# Minibinder variants against a Bacillaceae DUF1934 protein

The target is a DUF1934 domain-containing protein from Bacillaceae.

Target sequence: MSLRPAEQMPVKIKIKTEIHQDGNKETFEFITFGRYYQKGENSFLQYEEALEEGRINTTVKISGQEVLILRSGVIKMRMRFQEQKTLAGTYETPYGVLQTSASTKRLNKSLNKNTGSLELVYDLQMQGQDSGTYYMTIRYEEDGK

Starting binder: MTPLEEKFEIIQNAMAPASKGHPREKARVEMLDRRWNENAGDLAVRQKTFRQLFLVLMRFFAP

A model of the two together, with the target as the first chain:
Amino acid sequence: MSLRPAEQMPVKIKIKTEIHQDGNKETFEFITFGRYYQKGENSFLQYEEALEEGRINTTVKISGQEVLILRSGVIKMRMRFQEQKTLAGTYETPYGVLQTSASTKRLNKSLNKNTGSLELVYDLQMQGQDSGTYYMTIRYEEDGK
Amino acid sequence: MTPLEEKFEIIQNAMAPASKGHPREKARVEMLDRRWNENAGDLAVRQKTFRQLFLVLMRFFAP
């Protein structure tokens, strides 16, 4: 095993999501800690959440024109985002699978050595049901040293 | 069972345990369940109720 310490950076991550649906707006925000690393031309953010139901691991893979968000644990989720494209995804619960589709309106990224940000704006649908417009930002910065 | 009813049941079953310890969200899930059951003959109301329940799910499990 050959992992170099400089390849994975501890980060503080701030995630904010605004959801607009049926004339209503809800905003969610949380701060967590995880790791950032680059592998080839891809960038990765990884973090874990502990909920009463168990744990969820999240990986955000950032490529040239695509963002892939994977969550696993008490739920499993896979969503892909490419600007101006509609891409299918899934949301798995112990009680069944929900099929989703994300129509990405905006995908902006600014990835620097010690900090970075990602902006995603998308319309979410579930089997023909409009489920709102999501304005999501993810910011990371090197934690401590 | 219709596709909408199936999806509502999936989300409702997931939200009952997830909303424990969150009284505001638990009350909202319970209210949406009542509205769903009381409006079986009104597709527009049921579609709106479904979208609102999905929003509660996203509060806990959004990307």

All structures and binding effects described here are computed, and none has been measured.

## Step 1: p.Ala62Gln

The swap p.Ala62Gln puts a longer, polar side chain in the binder's C-terminal loop. The starting design has no reliable placement on the target, so Ala62 has no assignable contacts. In the presence of p.Ala62Gln, predicted binding appears unaffected. The variant's placement is also uncertain, leaving no contacts to interpret, and the start remains the current lead.

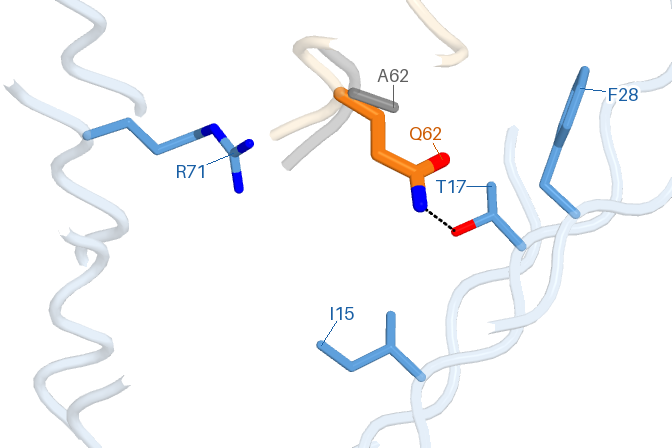
Close-up of p.Ala62Gln, with the old side chain in gray, the new one in orange, and target residues Ile15, Thr17, Phe28 and Arg71 in blue. Only one of the repeated predictions is pictured each time, with dashes for its possible hydrogen bonds; the discussion ignores those that don't recur across predictions.

## Step 2: p.Arg51Tyr

In binder helix 3, p.Arg51Tyr trades a positive charge for an aromatic ring. What Arg51 touches in the current lead is uncertain. When this swap is introduced, predicted binding declines, and arginine stays. The variant does not settle into a dependable position either, so contacts cannot explain the decline.

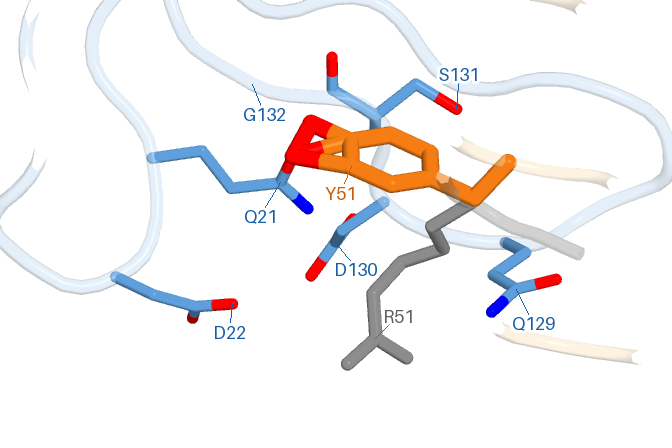
The p.Arg51Tyr swap with target residues Gln21, Asp22 and Gln129 to Gly132.

## Step 3: p.Lys7Gly

The swap p.Lys7Gly removes a long, charged side chain, whose contacts are unknown, from binder helix 1. It seems from the prediction that this variant binds the target far more strongly than the current lead, which it replaces.

The binder now takes a defined position, with Gly7 just grazing target Leu98 and Gln127. Helix 1 probably needs to lie close to the target here, leaving too little room for lysine.

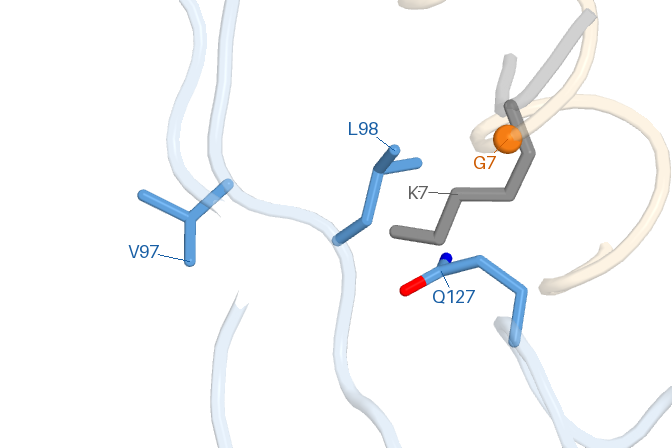
The p.Lys7Gly swap with target residues Val97, Leu98 and Gln127.

## Step 4: p.Leu57Ile

Binder Leu57, in helix 3, rests against target Tyr91, and p.Leu57Ile moves its branch point closer to the backbone. The swap probably impairs binding, according to the prediction, and is dropped.

Ile57 still meets Tyr91. Binder Ile10 gains contact with target Tyr95, binder Met58 shifts from target Tyr91 to Ile19, and binder Phe61 from target Glu53 to Leu51. Binder His22 loses its hydrogen bond to target Glu52. The rearrangement suggests that shape matters here as well as hydrophobicity.

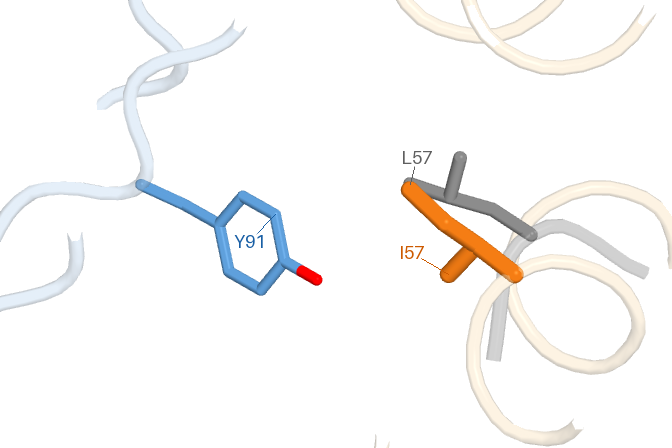
The p.Leu57Ile swap beside target Tyr91.

## Step 5: p.Lys26Glu

The swap p.Lys26Glu reverses a charge in binder helix 2, where Lys26 makes no consistent contact with the target. The thing to know about this swap is that it greatly weakens the predicted interaction, so it is not kept.

The binder can no longer be placed reliably. No direct contact explains this, though added negative charge may be unfavorable near a target site with several acidic residues.

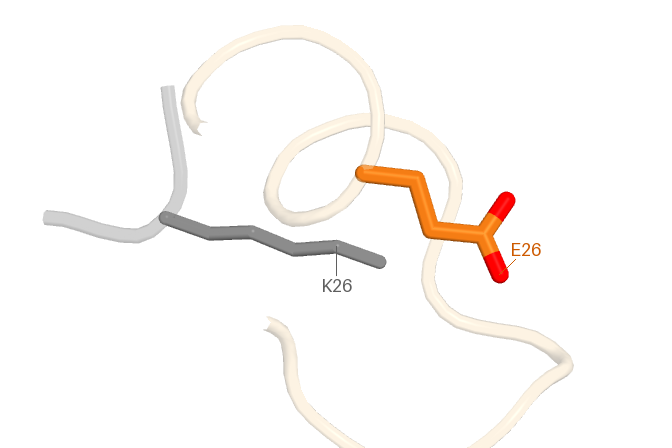
The p.Lys26Glu variant laid onto the earlier design's pose, with no target residue near enough to draw.

## Step 6: p.Asn13Val

Binder Asn13, in helix 1, lies against target loop residue Tyr95, and p.Asn13Val replaces its amide with a branched hydrocarbon. The short version of the prediction: likely much worse binding, and asparagine stays.

The variant has no well-defined position on the target. Valine may be a poor substitute for a flat, polar amide beside the tyrosine ring.

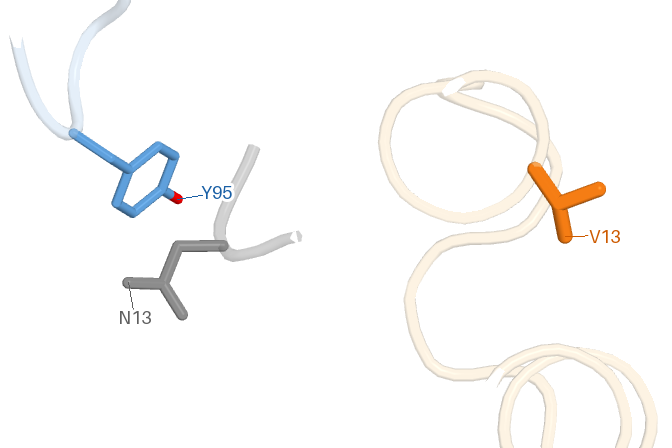
The p.Asn13Val variant laid onto the earlier design's pose, beside target Tyr95.

## Step 7: p.Gln47Met

The swap p.Gln47Met alters a binder helix 3 residue that hydrogen-bonds to target Gln129. In the presence of methionine, predicted binding appears sharply diminished, and the current lead is unchanged.

The docking becomes uncertain. Methionine has similar reach to glutamine but lacks its amide, so the missing hydrogen bond is a plausible cause.

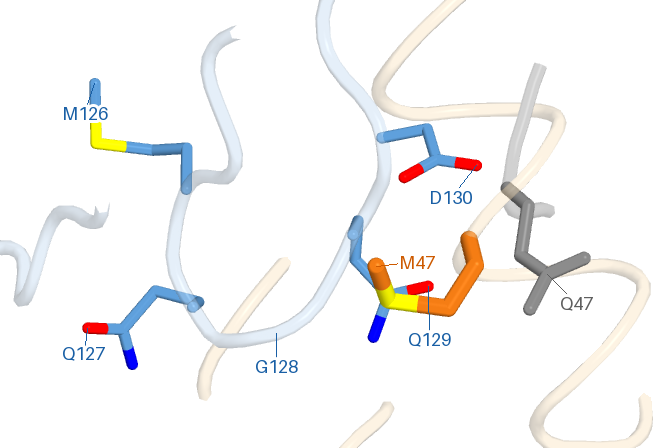
The p.Gln47Met variant laid onto the earlier design's pose, with target residues Met126 to Asp130.

## Step 8: p.Gly7His

The swap p.Gly7His adds a ring where binder Gly7 skims target Leu98 and Gln127. When it is introduced into the current lead, modelled binding declines steeply, so glycine is retained.

Like lysine, histidine at this position leaves the binder without a reliable placement. Together, the two suggest that bulk keeps helix 1 from seating.

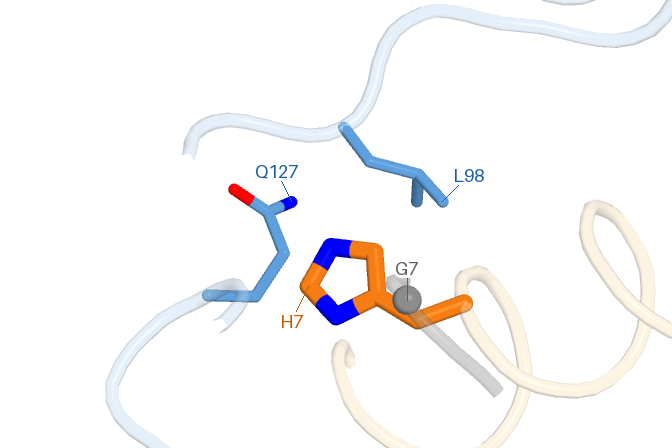
The p.Gly7His swap with target residues Leu98 and Gln127.

## Step 9: p.Arg59Ser

Binder Arg59, in helix 3, forms a salt bridge with target Glu26 and leans on target Phe28; p.Arg59Ser makes it short and neutral. It seems from the prediction that this variant binds less strongly than the current lead, and it is set aside.

Ser59 keeps the Phe28 contact but loses the salt bridge, probably the main cost. Binder Pro17, His22 and Met58 also lose their respective contacts with target Tyr95, Glu52 and Phe28. A contact from binder Ile10 to target Tyr95 and a backbone hydrogen bond from binder Phe61 to target Arg71 appear, apparently without compensating.

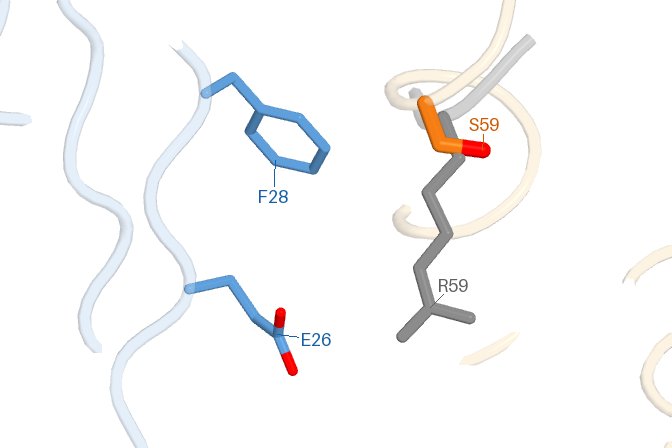
The p.Arg59Ser swap with target residues Glu26 and Phe28.

## Step 10: p.Phe50Leu

The swap p.Phe50Leu replaces a ring in binder helix 3 that sits against target Met126 and Gln129. It probably makes no difference to binding, as modelled, and phenylalanine stays.

Leu50 reaches both target residues, and binder Ile11 gains contact with Met126. A sizeable hydrophobic side chain seems sufficient here, aromatic or not.

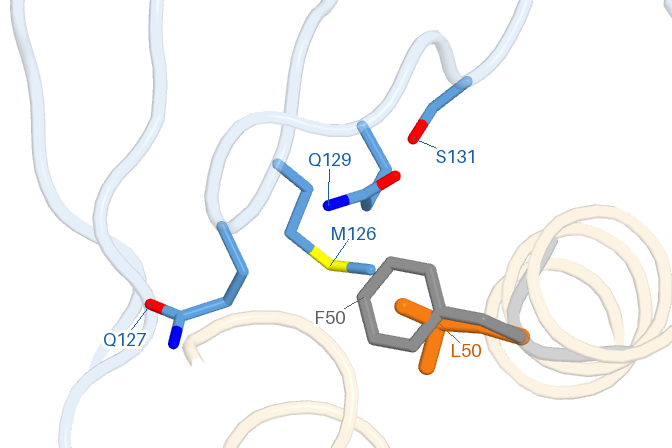
The p.Phe50Leu swap with target residues Met126, Gln127, Gln129 and Ser131.

## Step 11: p.Ile11Leu

Binder Ile11, in helix 1, touches target Leu98, and p.Ile11Leu changes only its branching. The thing to know about this swap is that it leaves the predicted interaction about the same. It is not carried forward.

Leu11 still meets Leu98. Binder Ile10 gains target Tyr95, binder Phe54 moves from target Leu124 to Tyr91, and binder Met58 leaves that tyrosine. This hydrophobic patch appears to accommodate either isomer.

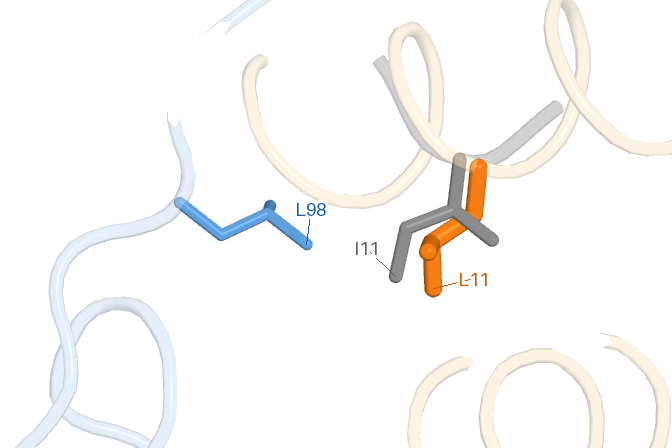
The p.Ile11Leu swap beside target Leu98.

## Step 12: p.Ala62Gly

The swap p.Ala62Gly removes a methyl group from the binder's terminal loop, where Ala62 only brushes target Glu49, Arg71 and Tyr91. The short version of the prediction: likely better binding. This variant becomes the current lead.

Binder Gly62 and Phe61 both gain backbone hydrogen bonds to target Arg71. Glycine's flexibility probably lets the loop turn its carbonyl groups toward the arginine, a freedom that alanine and glutamine lack.

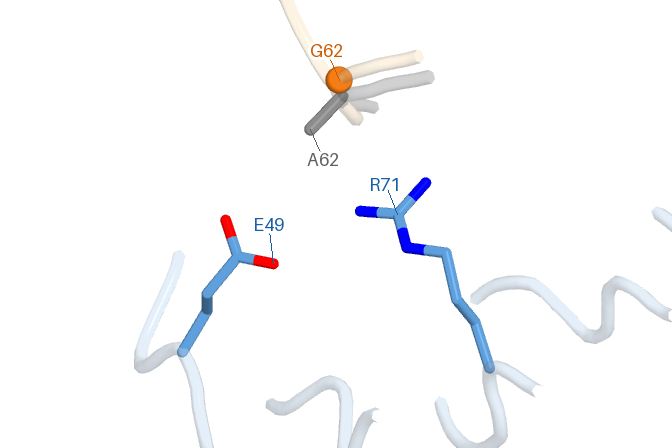
The p.Ala62Gly swap with target residues Glu49 and Arg71.

## Step 13: p.His22Asn

Binder His22, in the loop after helix 1, hydrogen-bonds to target Glu52, and p.His22Asn substitutes a smaller polar group. In the presence of asparagine, predicted binding appears unaffected, and histidine stays.

Asn22 has no lasting target contact, and binder Phe50 loses touch with target Gln127. The hydrogen bond between the two loops probably contributes little, perhaps because water readily replaces it.

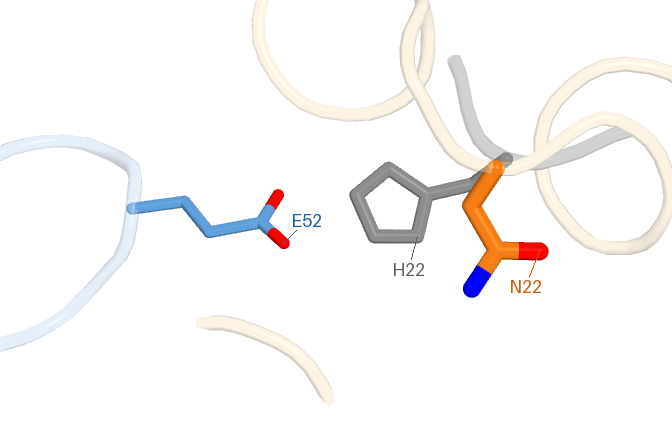
The p.His22Asn swap beside target Glu52.

## Step 14: p.Leu57Lys

The swap p.Leu57Lys places a charge where binder Leu57 meets target Tyr91. When it is introduced into the current lead, computed binding declines sharply, so leucine is kept.

Lys57 lies along Tyr91 and hydrogen-bonds to it, while binder Met58 and Pro63 gain target Ile19 and Met136, respectively. Binder Pro17, Lys48 and Phe50 lose their respective contacts with target Tyr95, Asp22 and Gln127. Partly burying a charge probably costs more than the new bond returns.

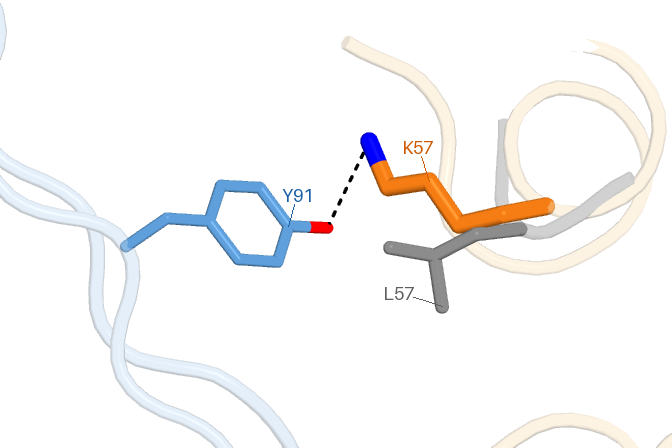
The p.Leu57Lys swap beside target Tyr91.

## Step 15: p.Ile10Ser

Binder Ile10, in helix 1, covers target Tyr95, Gly96 and Leu98, and p.Ile10Ser makes it small and polar. It seems from the prediction that the variant binds less strongly than the current lead, which stands.

Ser10 makes only glancing contact with those residues and with target Thr93 and Val97. It probably lacks the nonpolar bulk to cover this surface.

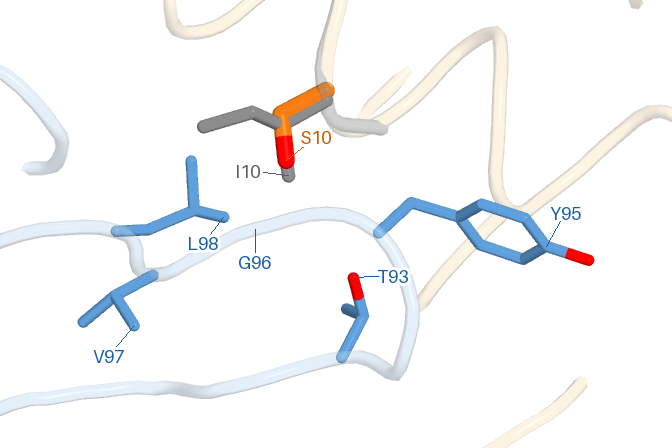
The p.Ile10Ser swap with target residues Thr93 and Tyr95 to Leu98.

## Step 16: p.Phe54Val

The swap p.Phe54Val shrinks a binder helix 3 side chain that presses on target Leu124 and Met126. As modelled, it probably improves binding, and the variant becomes the current lead.

Val54 keeps only Met126. Binder Arg51 gains a backbone hydrogen bond to target Gln21, and binder Met58 reaches target Ile19 and Tyr134. Contacts from binder Lys48 to target Asp22 and binder Pro63 to target Phe28 disappear. The smaller residue may let helix 3 settle more snugly against the target's strands.

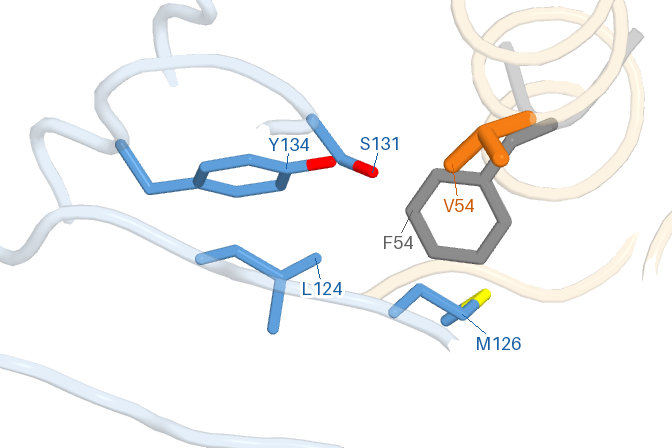
The p.Phe54Val swap with target residues Leu124, Met126, Ser131 and Tyr134.

## Step 17: p.Phe50Ala

Binder Phe50 lies against target Met126, Gln127 and Gln129, and p.Phe50Ala cuts it back to a methyl group. The thing to know about this swap is that it weakens the predicted interaction, so it is dropped.

Ala50 makes no consistent target contact. Since leucine is tolerated in step 10, this position probably needs hydrophobic reach more than it needs a ring.

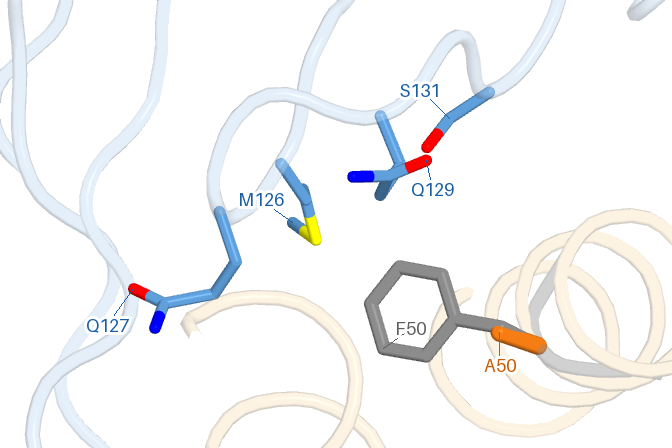
The p.Phe50Ala swap with target residues Met126, Gln127, Gln129 and Ser131.

## What the target wants from a binder

The best design overall is the step 16 variant, carrying p.Lys7Gly, p.Phe54Val and p.Ala62Gly. It is predicted to bind far better than the start, with a confidently modelled interface.

Final binder: MTPLEEGFEIIQNAMAPASKGHPREKARVEMLDRRWNENAGDLAVRQKTFRQLVLVLMRFFGP

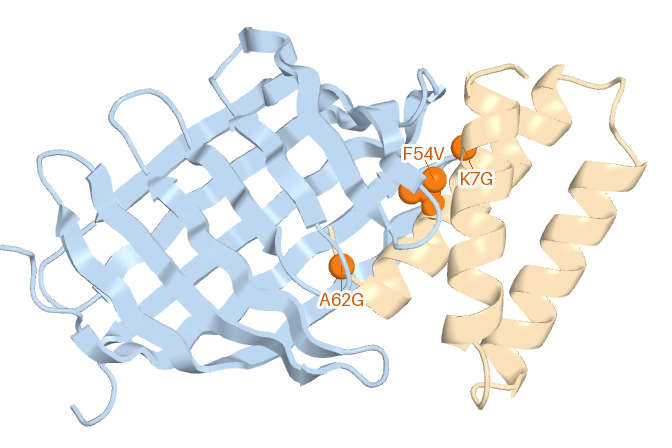
The whole final complex, with the target in pale blue, the binder in pale orange, and side chains that differ from the start as orange spheres.

Binder helices 1 and 3 and the terminal loop carry most of the interface. In helix 1, the predictions favor glycine at position 7, hydrophobic residues at 10 and 11 over target Leu98, and asparagine at 13 against target Tyr95.

In helix 3, they favor nonpolar side chains matched to the available space: phenylalanine or leucine at 50 and the smaller valine at 54, both on target Met126, and leucine at 57 on target Tyr91. Polar contacts flank these, from binder Gln47 to target Gln129 and binder Arg59 to target Glu26. Binder Arg51 also pairs with target Asp22 in the final model. In the terminal loop, glycine at 62 is favored, with backbone hydrogen bonds to target Arg71 and Tyr91. Binder Leu55, Met58, Phe61 and Pro63 add packing, though no swap tests them.

The predictions disfavor bulk at binder position 7, small residues at 10 or 50, valine at 13, glutamate at 26, tyrosine at 51, isoleucine or lysine at 57, and loss of the amide at 47 or the positive charge at 59.